# Editing a nanobody against F0F1 ATP synthase subunit epsilon

The target, bacterial F0F1 ATP synthase subunit epsilon: MQLAIWLPHRLLVKAPCQKVMADSTEGAFTLLPRHIDCVARLVPGILLYLQDGQEHLVAVDEGVLVKCGDEVRVATRQAVLGGDLGELRDRIDREFLARDEWERKVRSAAARLESSLVRRFLEFSKTA

The starting nanobody, numbered sequentially: QVQLQESGGGLVQAGGSLRLSCAASGTTISGIPMGWYRQAPGKQREWVAGIHFADVTYYADFVKGRFTISRDNAKNTVFLQMNSLKPEDTAVYYCNRIPETDDIDPLPWGKGTQVTVSS

The predicted pose of the binder on its target:
Amino acid sequence: MQLAIWLPHRLLVKAPCQKVMADSTEGAFTLLPRHIDCVARLVPGILLYLQDGQEHLVAVDEGVLVKCGDEVRVATRQAVLGGDLGELRDRIDREFLARDEWERKVRSAAARLESSLVRRFLEFSKTA
Amino acid sequence: QVQLQESGGGLVQAGGSLRLSCAASGTTISGIPMGWYRQAPGKQREWVAGIHFADVTYYADFVKGRFTISRDNAKNTVFLQMNSLKPEDTAVYYCNRIPETDDIDPLPWGKGTQVTVSS
Repeated sequence: MQLAIWLPHRLLVKAPCQKVMADSTEGAFTLLPRHIDCVARLVPGILLYLQDGQEHLVAVDEGVLVKCGDEVRVATRQAVLGGDLGELRDRIDREFLARDEWERKVRSAAARLESSLVRRFLEFSKTA
Repeated sequence: QVQLQESGGGLVQAGGSLRLSCAASGTTISGIPMGWYRQAPGKQREWVAGIHFADVTYYADFVKGRFTISRDNAKNTVFLQMNSLKPEDTAVYYCNRIPETDDIDPLPWGKGTQVTVSS
């Protein structure tokens, strides 16, 4: 089985592998060479691949995984190679999830402000 | 031989639109990550947009929402729809395969297509 991990502007990983494990919107899953062809929407998390009896860890952002025959291809906005499991989790929390959380916080704050302004306007309209 | 032929450029006023085409011959580009690049006079060539397998698309920050990359596998062609054009978009536009390494361009570059945006 052949794994390729693509960033938007270059290839990051190209390796023969016996197993790929990743996190999808449908939950964690495992691909073996005889697994049926599939497409999965990846969530930020740890991708593991087995090469020559050794486990390799890659922190991946949101993306798409496609298995077609013996090929497993991943397209993701960001990915980081190496390190131990704890180090990669910290990078996911800092770099991938924190960006989305910040954007959500900004949108939530804007929605609360708009609601507050509307409520104040309605109160003034009643007393007029 | 492998050839890439860009077309669809021209002179347009700011706020206008153009649709670029990149026709490939001598190789099949369906299923291959493809990109659009641009080079302004005196500047280095820069990545603009990419289309990957399963039609996943990415754009450079300066493009946000103005350009759309697509492909037609039957025509062996990649497109770049450019809307709300600005004078800063003036450049020669090229297509190519997104490289497997940072140092190697995978296909011979075409002549490009000139885009000129007047204010």

All structures and binding outcomes here were computed, not measured.

## Tyr58 to Arg and Pro99 to Gly

With Tyr58 to Arg and Pro99 to Gly, predicted affinity was far lower than for the starting nanobody, which remained the parent sequence. In CDR2, Tyr58 had rested against target Pro8, Thr76 and Arg77; in CDR3, Pro99 had shared a backbone hydrogen bond with target Leu11. No reliable complex emerged, but arginine may have repelled Arg77, and glycine may have loosened the loop.

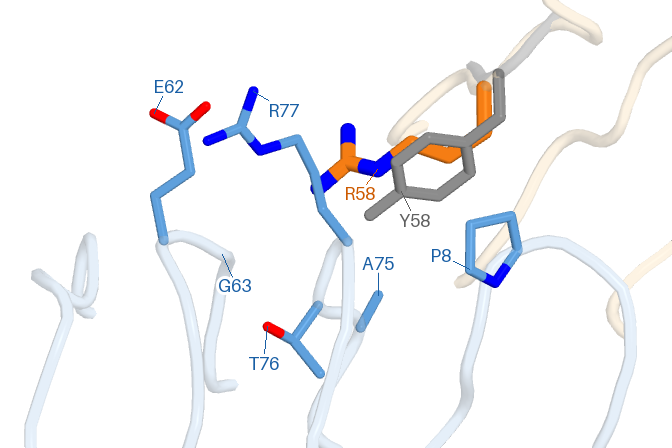
Tyr58 to Arg (old side chain gray, new orange), with target Pro8, Thr76 and Arg77 in blue. These views use one predicted model apiece and draw its polar contacts as dashes; the text counts only contacts that most of the models share.

## Tyr58 to Leu and Ile98 to Val

Tyr58 to Leu with Ile98 to Val appeared to compromise predicted binding severely, leaving the nanobody's placement uncertain. Leucine lacked the flat ring that had met target Pro8, and valine shortened a side chain that had touched target His9. Either loss could have mattered.

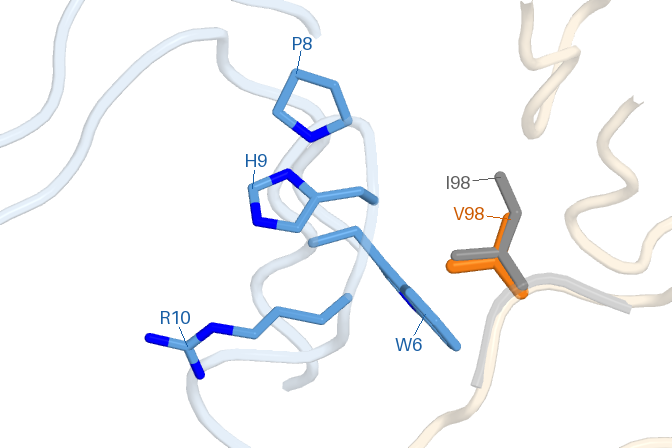
Ile98 to Val, overlaid on the parent's pose beside target Trp6, His9 and Arg10.

## Phe53 to Pro and Pro106 to Ile

The design with Phe53 to Pro and Pro106 to Ile was a far weaker predicted binder than the parent sequence. Phe53 in CDR2 had contacted target Trp6, Val66, Arg73, Val74 and Ala75, whereas Pro106 in CDR3 had no consistent partner. Losing the ring from those strands seemed the likelier cause, though no dependable structure confirmed it.

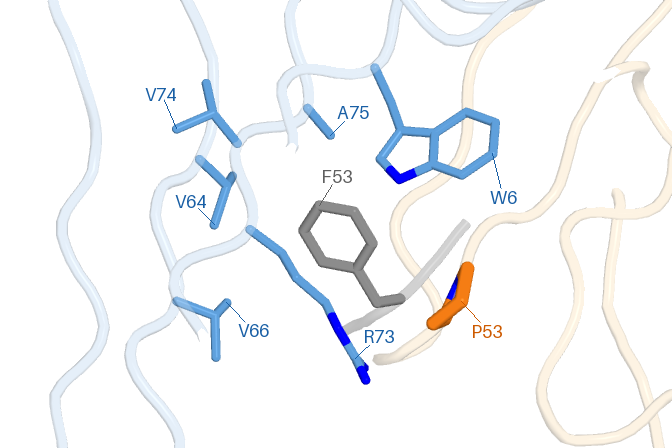
Phe53 to Pro, with target Trp6, Val66 and Ala75.

## Phe53 to Asp and Ile98 to Leu

Computed binding after Phe53 to Asp and Ile98 to Leu was much weaker, and the new contacts were unresolved. Aspartate would be costly to bury against the target's valines, while leucine's different branching may have fitted target His9 poorly.

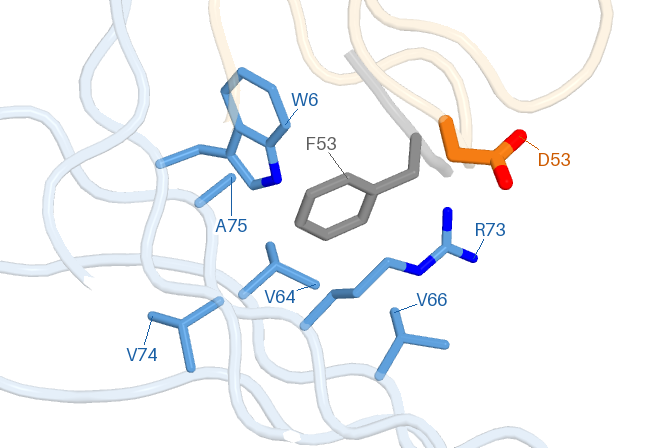
Phe53 to Asp, overlaid on the parent's pose beside target Val64, Val66 and Arg73.

## Pro33 to Ile and Phe53 to Trp

The design with Pro33 to Ile and Phe53 to Trp was dropped, being predicted to bind far worse. Both Pro33 in CDR1 and Phe53 had leaned on target Trp6. Their larger replacements may have crowded it, but the model was too uncertain to tell.

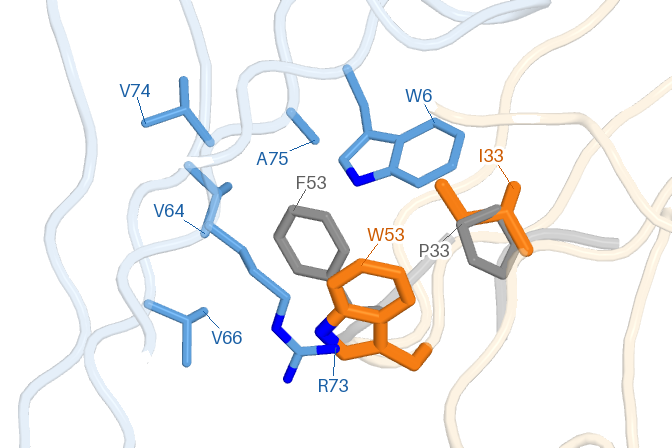
Phe53 to Trp and Pro33 to Ile, overlaid on the parent's pose beside target Trp6 and Val66.

## His52 to Arg and Phe53 to Met

With His52 to Arg and Phe53 to Met, expected affinity fell far below the parent sequence's. His52 in CDR2 had lain against target Trp6 and Pro8, hydrogen bonding to the latter's backbone. Exchanging two rigid rings for flexible chains plausibly spoiled the fit; no trustworthy arrangement was found.

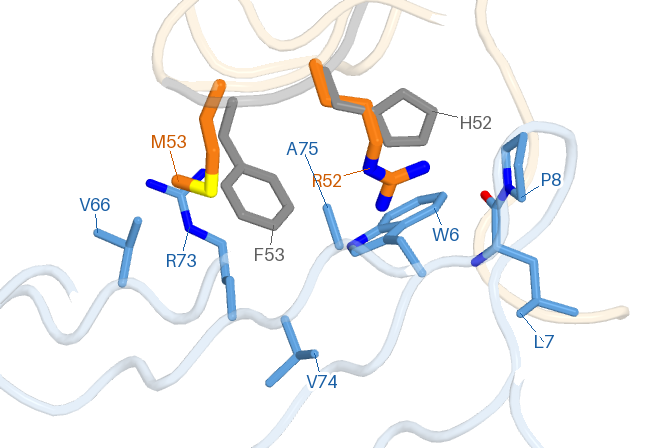
Phe53 to Met and His52 to Arg, overlaid on the parent's pose beside target Trp6, Pro8 and Arg73.

## Tyr58 to His and Glu100 to Val

Tyr58 to His with Glu100 to Val appeared to undermine modelled binding greatly. Glu100 in CDR3 had touched target Trp6 and Leu11 and formed a salt bridge with Lys14. Valine could not supply that charge, and histidine offered a smaller, more polar ring. The bound geometry remained unclear.

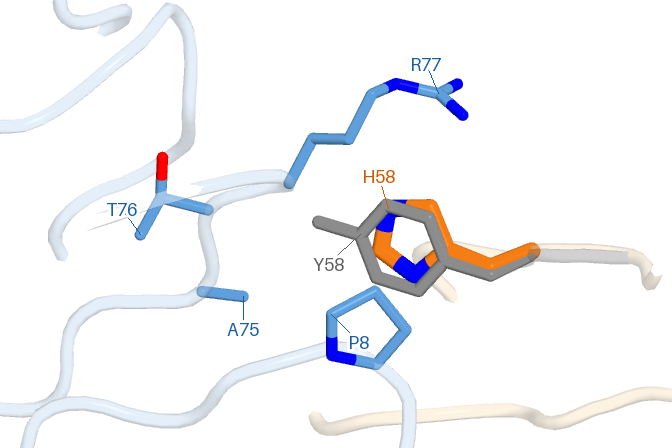
Tyr58 to His, overlaid on the parent's pose beside target Pro8, Thr76 and Arg77.

## Tyr58 to Leu and Ile98 to Leu

Set against the parent sequence, the design with Tyr58 to Leu and Ile98 to Leu was a much weaker predicted binder, without a convincing bound orientation. Hydrophobicity alone seemed insufficient around target Pro8 and His9, where shape probably mattered too.

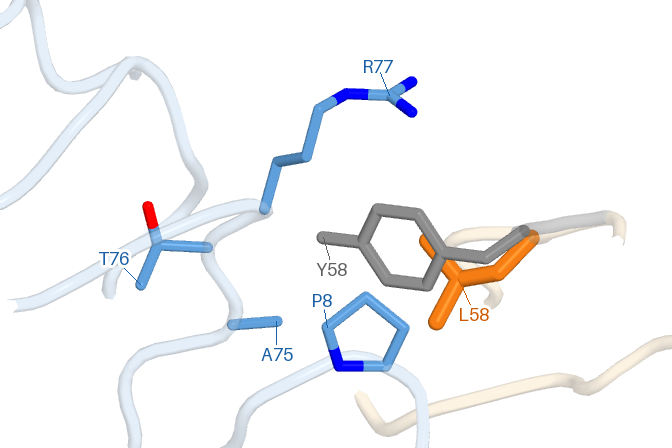
Tyr58 to Leu, overlaid on the parent's pose beside target Pro8 and Arg77.

## Ala54 to Leu and Ile98 to Thr

Predicted binding after Ala54 to Leu and Ile98 to Thr was stronger, and this design became the parent sequence. Ala54 in CDR2 had only grazed target Val66; leucine settled against it and reached the helical residues Leu117, Arg120, Phe121 and Phe124. Thr98 kept target His9 and added Trp6 and Arg10, partly polar surroundings suited to a hydroxyl.

Together these gains apparently outweighed two losses: the hydrogen bond from Gly31's backbone to target Arg73, and Phe53's contact with target Trp6.

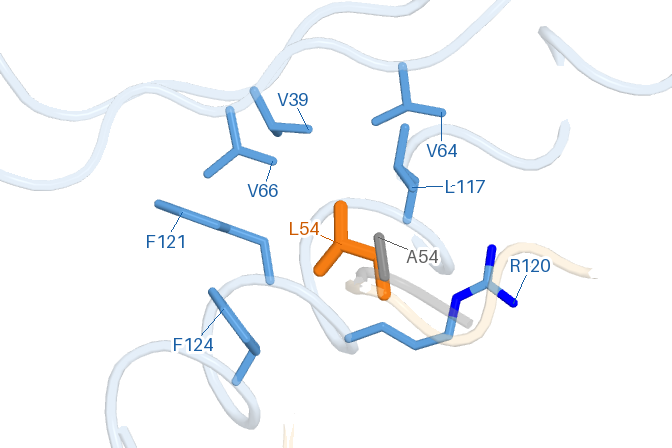
Ala54 to Leu, with the old binder overlaid on the new pose beside target Val66, Leu117, Phe121 and Phe124.

## His52 to Phe and Pro99 to Val

The design with His52 to Phe and Pro99 to Val was discarded, with far worse predicted binding and no credible complex. Phenylalanine could not reproduce histidine's hydrogen bond to target Pro8. Valine lacked the proline ring that may have held the binder's backbone ready for target Leu11.

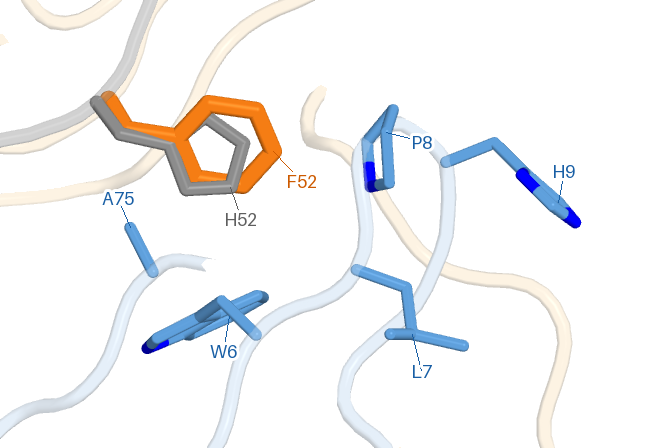
His52 to Phe, with target Trp6, Pro8 and Ala75.

## Gly31 to Leu and Thr98 to Gln

With Gly31 to Leu and Thr98 to Gln, computed affinity was far lower than the parent sequence's. Gly31 in CDR1 had just brushed target Arg73 and Phe124, while Thr98 had nestled among target Trp6, His9 and Arg10. Either replacement may have been too large, though neither could be placed reliably.

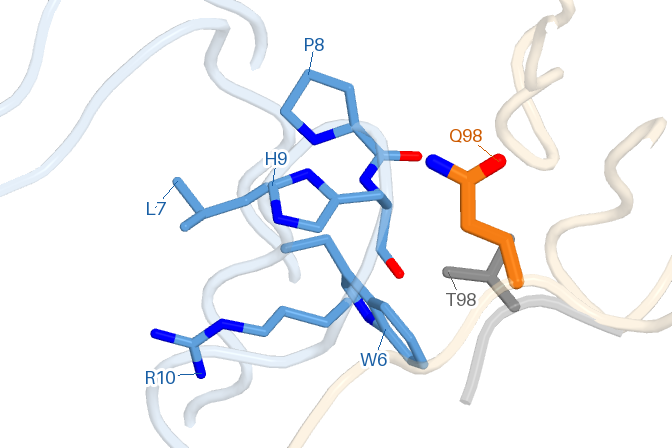
Thr98 to Gln, overlaid on the parent's pose beside target Trp6, His9 and Arg10.

## Gly31 to Asn and His52 to Phe

Gly31 to Asn with His52 to Phe appeared to boost predicted binding, and both edits entered the parent sequence. Asn31 only skimmed target Arg73. Phe52 gave up the hydrogen bond but still met target Trp6 and Pro8 and added Ala75, a largely nonpolar patch suited to its ring. Nearby, Phe53 reached target Val64, and Tyr58 hydrogen bonded to target Ala75's backbone. Phe52's earlier poor showing thus probably reflected the accompanying Pro99 to Val.

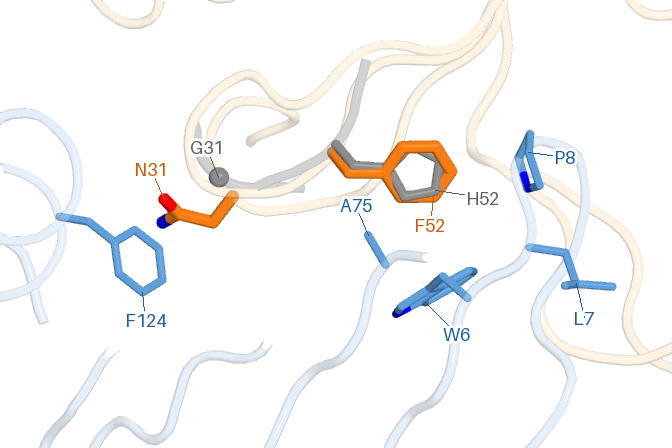
His52 to Phe and Gly31 to Asn, with target Trp6, Pro8, Ala75 and Phe124.

## Tyr59 to Ser and Pro106 to Ser

The design with Tyr59 to Ser and Pro106 to Ser was a stronger predicted binder than the parent sequence and replaced it. Neither position, in CDR2 and CDR3 respectively, consistently touched the target before or after. Asp102 regained its original salt bridge with target Arg10, but direct contacts at the edited sites did not explain the gain.

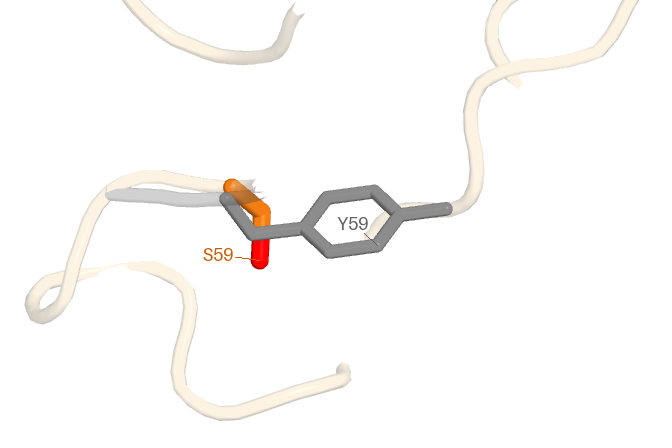
Tyr59 to Ser, with no target residue close enough to draw.

## Asn31 to Ser and Pro99 to Tyr

Modelled binding after Asn31 to Ser and Pro99 to Tyr was far weaker, with no well-defined complex. In the parent sequence, Asn31 had come to rest on target Phe124, which serine might not reach. Replacing proline may again have disturbed the backbone pairing with target Leu11.

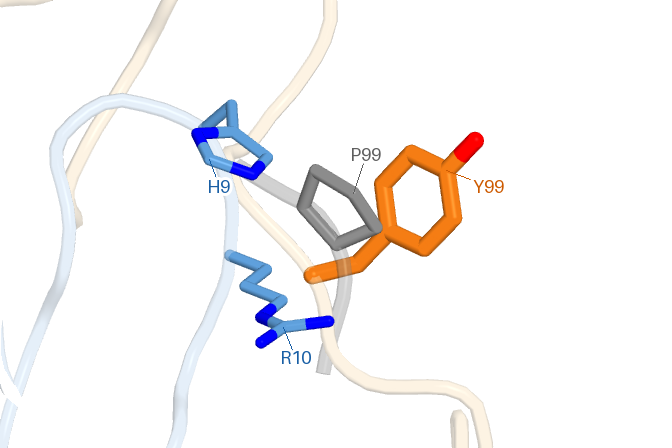
Pro99 to Tyr, with target His9 and Arg10.

## Pro33 to Phe and Leu54 to Phe

The design with Pro33 to Phe and Leu54 to Phe was set aside, being expected to bind much worse. Phe33 still met target Trp6. Phe54, however, lay on target Val39 and Val66, losing leucine's helix contacts and its backbone hydrogen bond to Arg120; the ring perhaps fitted poorly beside the helix. Tyr58 also lost a hydrogen bond to target Thr76's backbone.

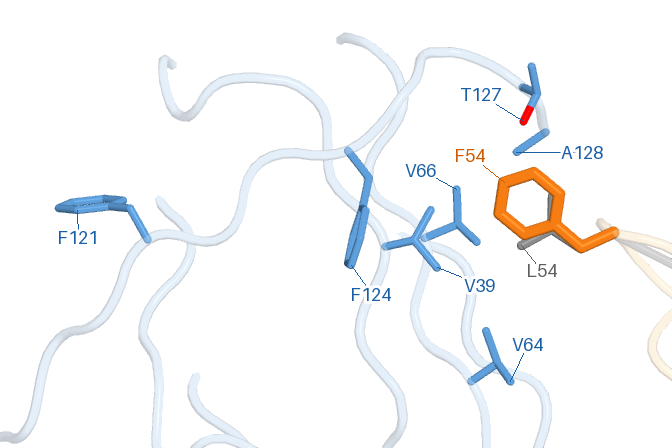
Leu54 to Phe, with target Val39, Val66, Phe121 and Phe124.

## Phe52 to Trp and Tyr58 to Met

With Phe52 to Trp and Tyr58 to Met, predicted affinity was much lower than the parent sequence's. Trp52 retained phenylalanine's partners. Met58 stayed against target Ala75, Thr76 and Arg77 but lost Pro8 and the hydrogen bonds to the target's backbone. This pointed to the missing tyrosine, without excluding strain from tryptophan's bulk.

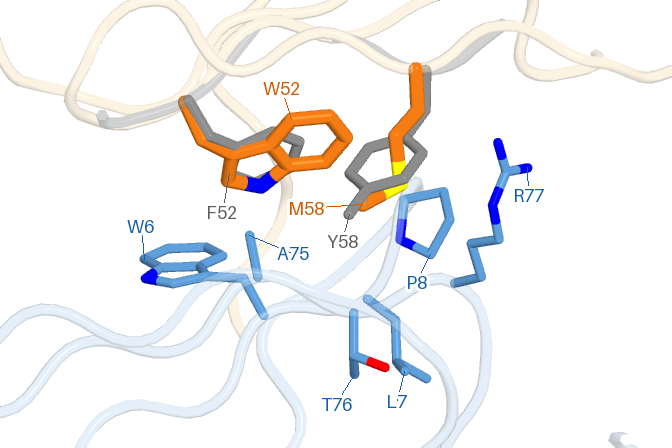
Tyr58 to Met and Phe52 to Trp, with target Trp6, Pro8, Ala75 and Thr76.

## Asp55 to His and Asp102 to Lys

Asp55 to His with Asp102 to Lys appeared to compromise computed binding heavily. Asp55 in CDR2 had lightly touched target Arg120, and Asp102 had paired with target Arg10. Neither replacement held a contact, and Leu54's hydrogen bond to Arg120 disappeared. Removing negative charge near two arginines was the likely cost.

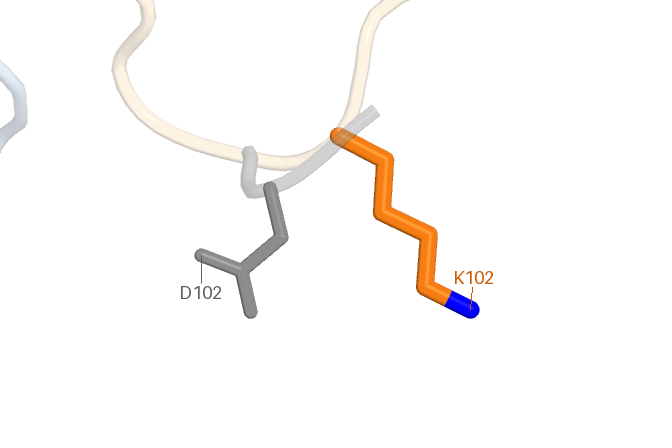
Asp102 to Lys, with the old binder overlaid on the new pose and no target residue close enough to draw.

## The final design

The best design combined Gly31 to Asn, His52 to Phe, Ala54 to Leu, Tyr59 to Ser, Ile98 to Thr and Pro106 to Ser. It was predicted to bind far better than the starting nanobody, through a confidently modelled interface.

Its sequence: QVQLQESGGGLVQAGGSLRLSCAASGTTISNIPMGWYRQAPGKQREWVAGIFFLDVTYSADFVKGRFTISRDNAKNTVFLQMNSLKPEDTAVYYCNRTPETDDIDSLPWGKGTQVTVSS

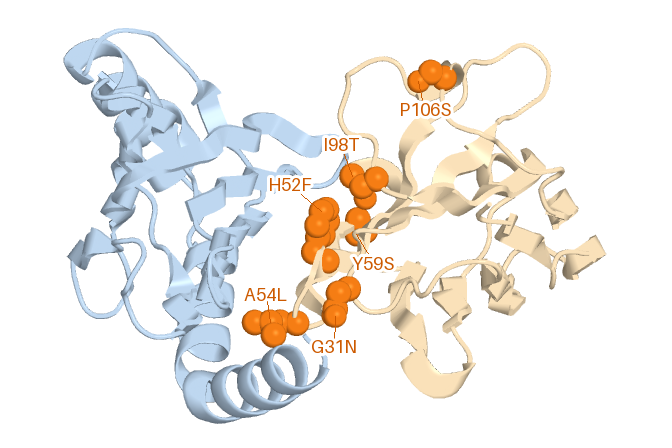
The final complex, with the target pale blue, the binder pale orange and the changed side chains as orange spheres.

## What the predictions favored

The predictions favored a hydrophobic CDR2: Phe52 against target Trp6 and Pro8, Phe53 and Val56 on the target's strand valines, Leu54 reaching its helix, and Tyr58 offering both a ring and hydrogen bonds to its backbone. Binder Pro33 and framework Trp47 supported this core at target Trp6, Pro8 and His9. In CDR3, they favored compact Thr98, Pro99 paired with target Leu11's backbone, and acidic Asp102 opposite target Arg10.

Because edits came in pairs, individual effects remained inferences. The pattern nevertheless argued against replacing Phe53, Tyr58 or Pro99, enlarging Pro33 or Leu54, or removing the binder's negative charges beside the target's arginines.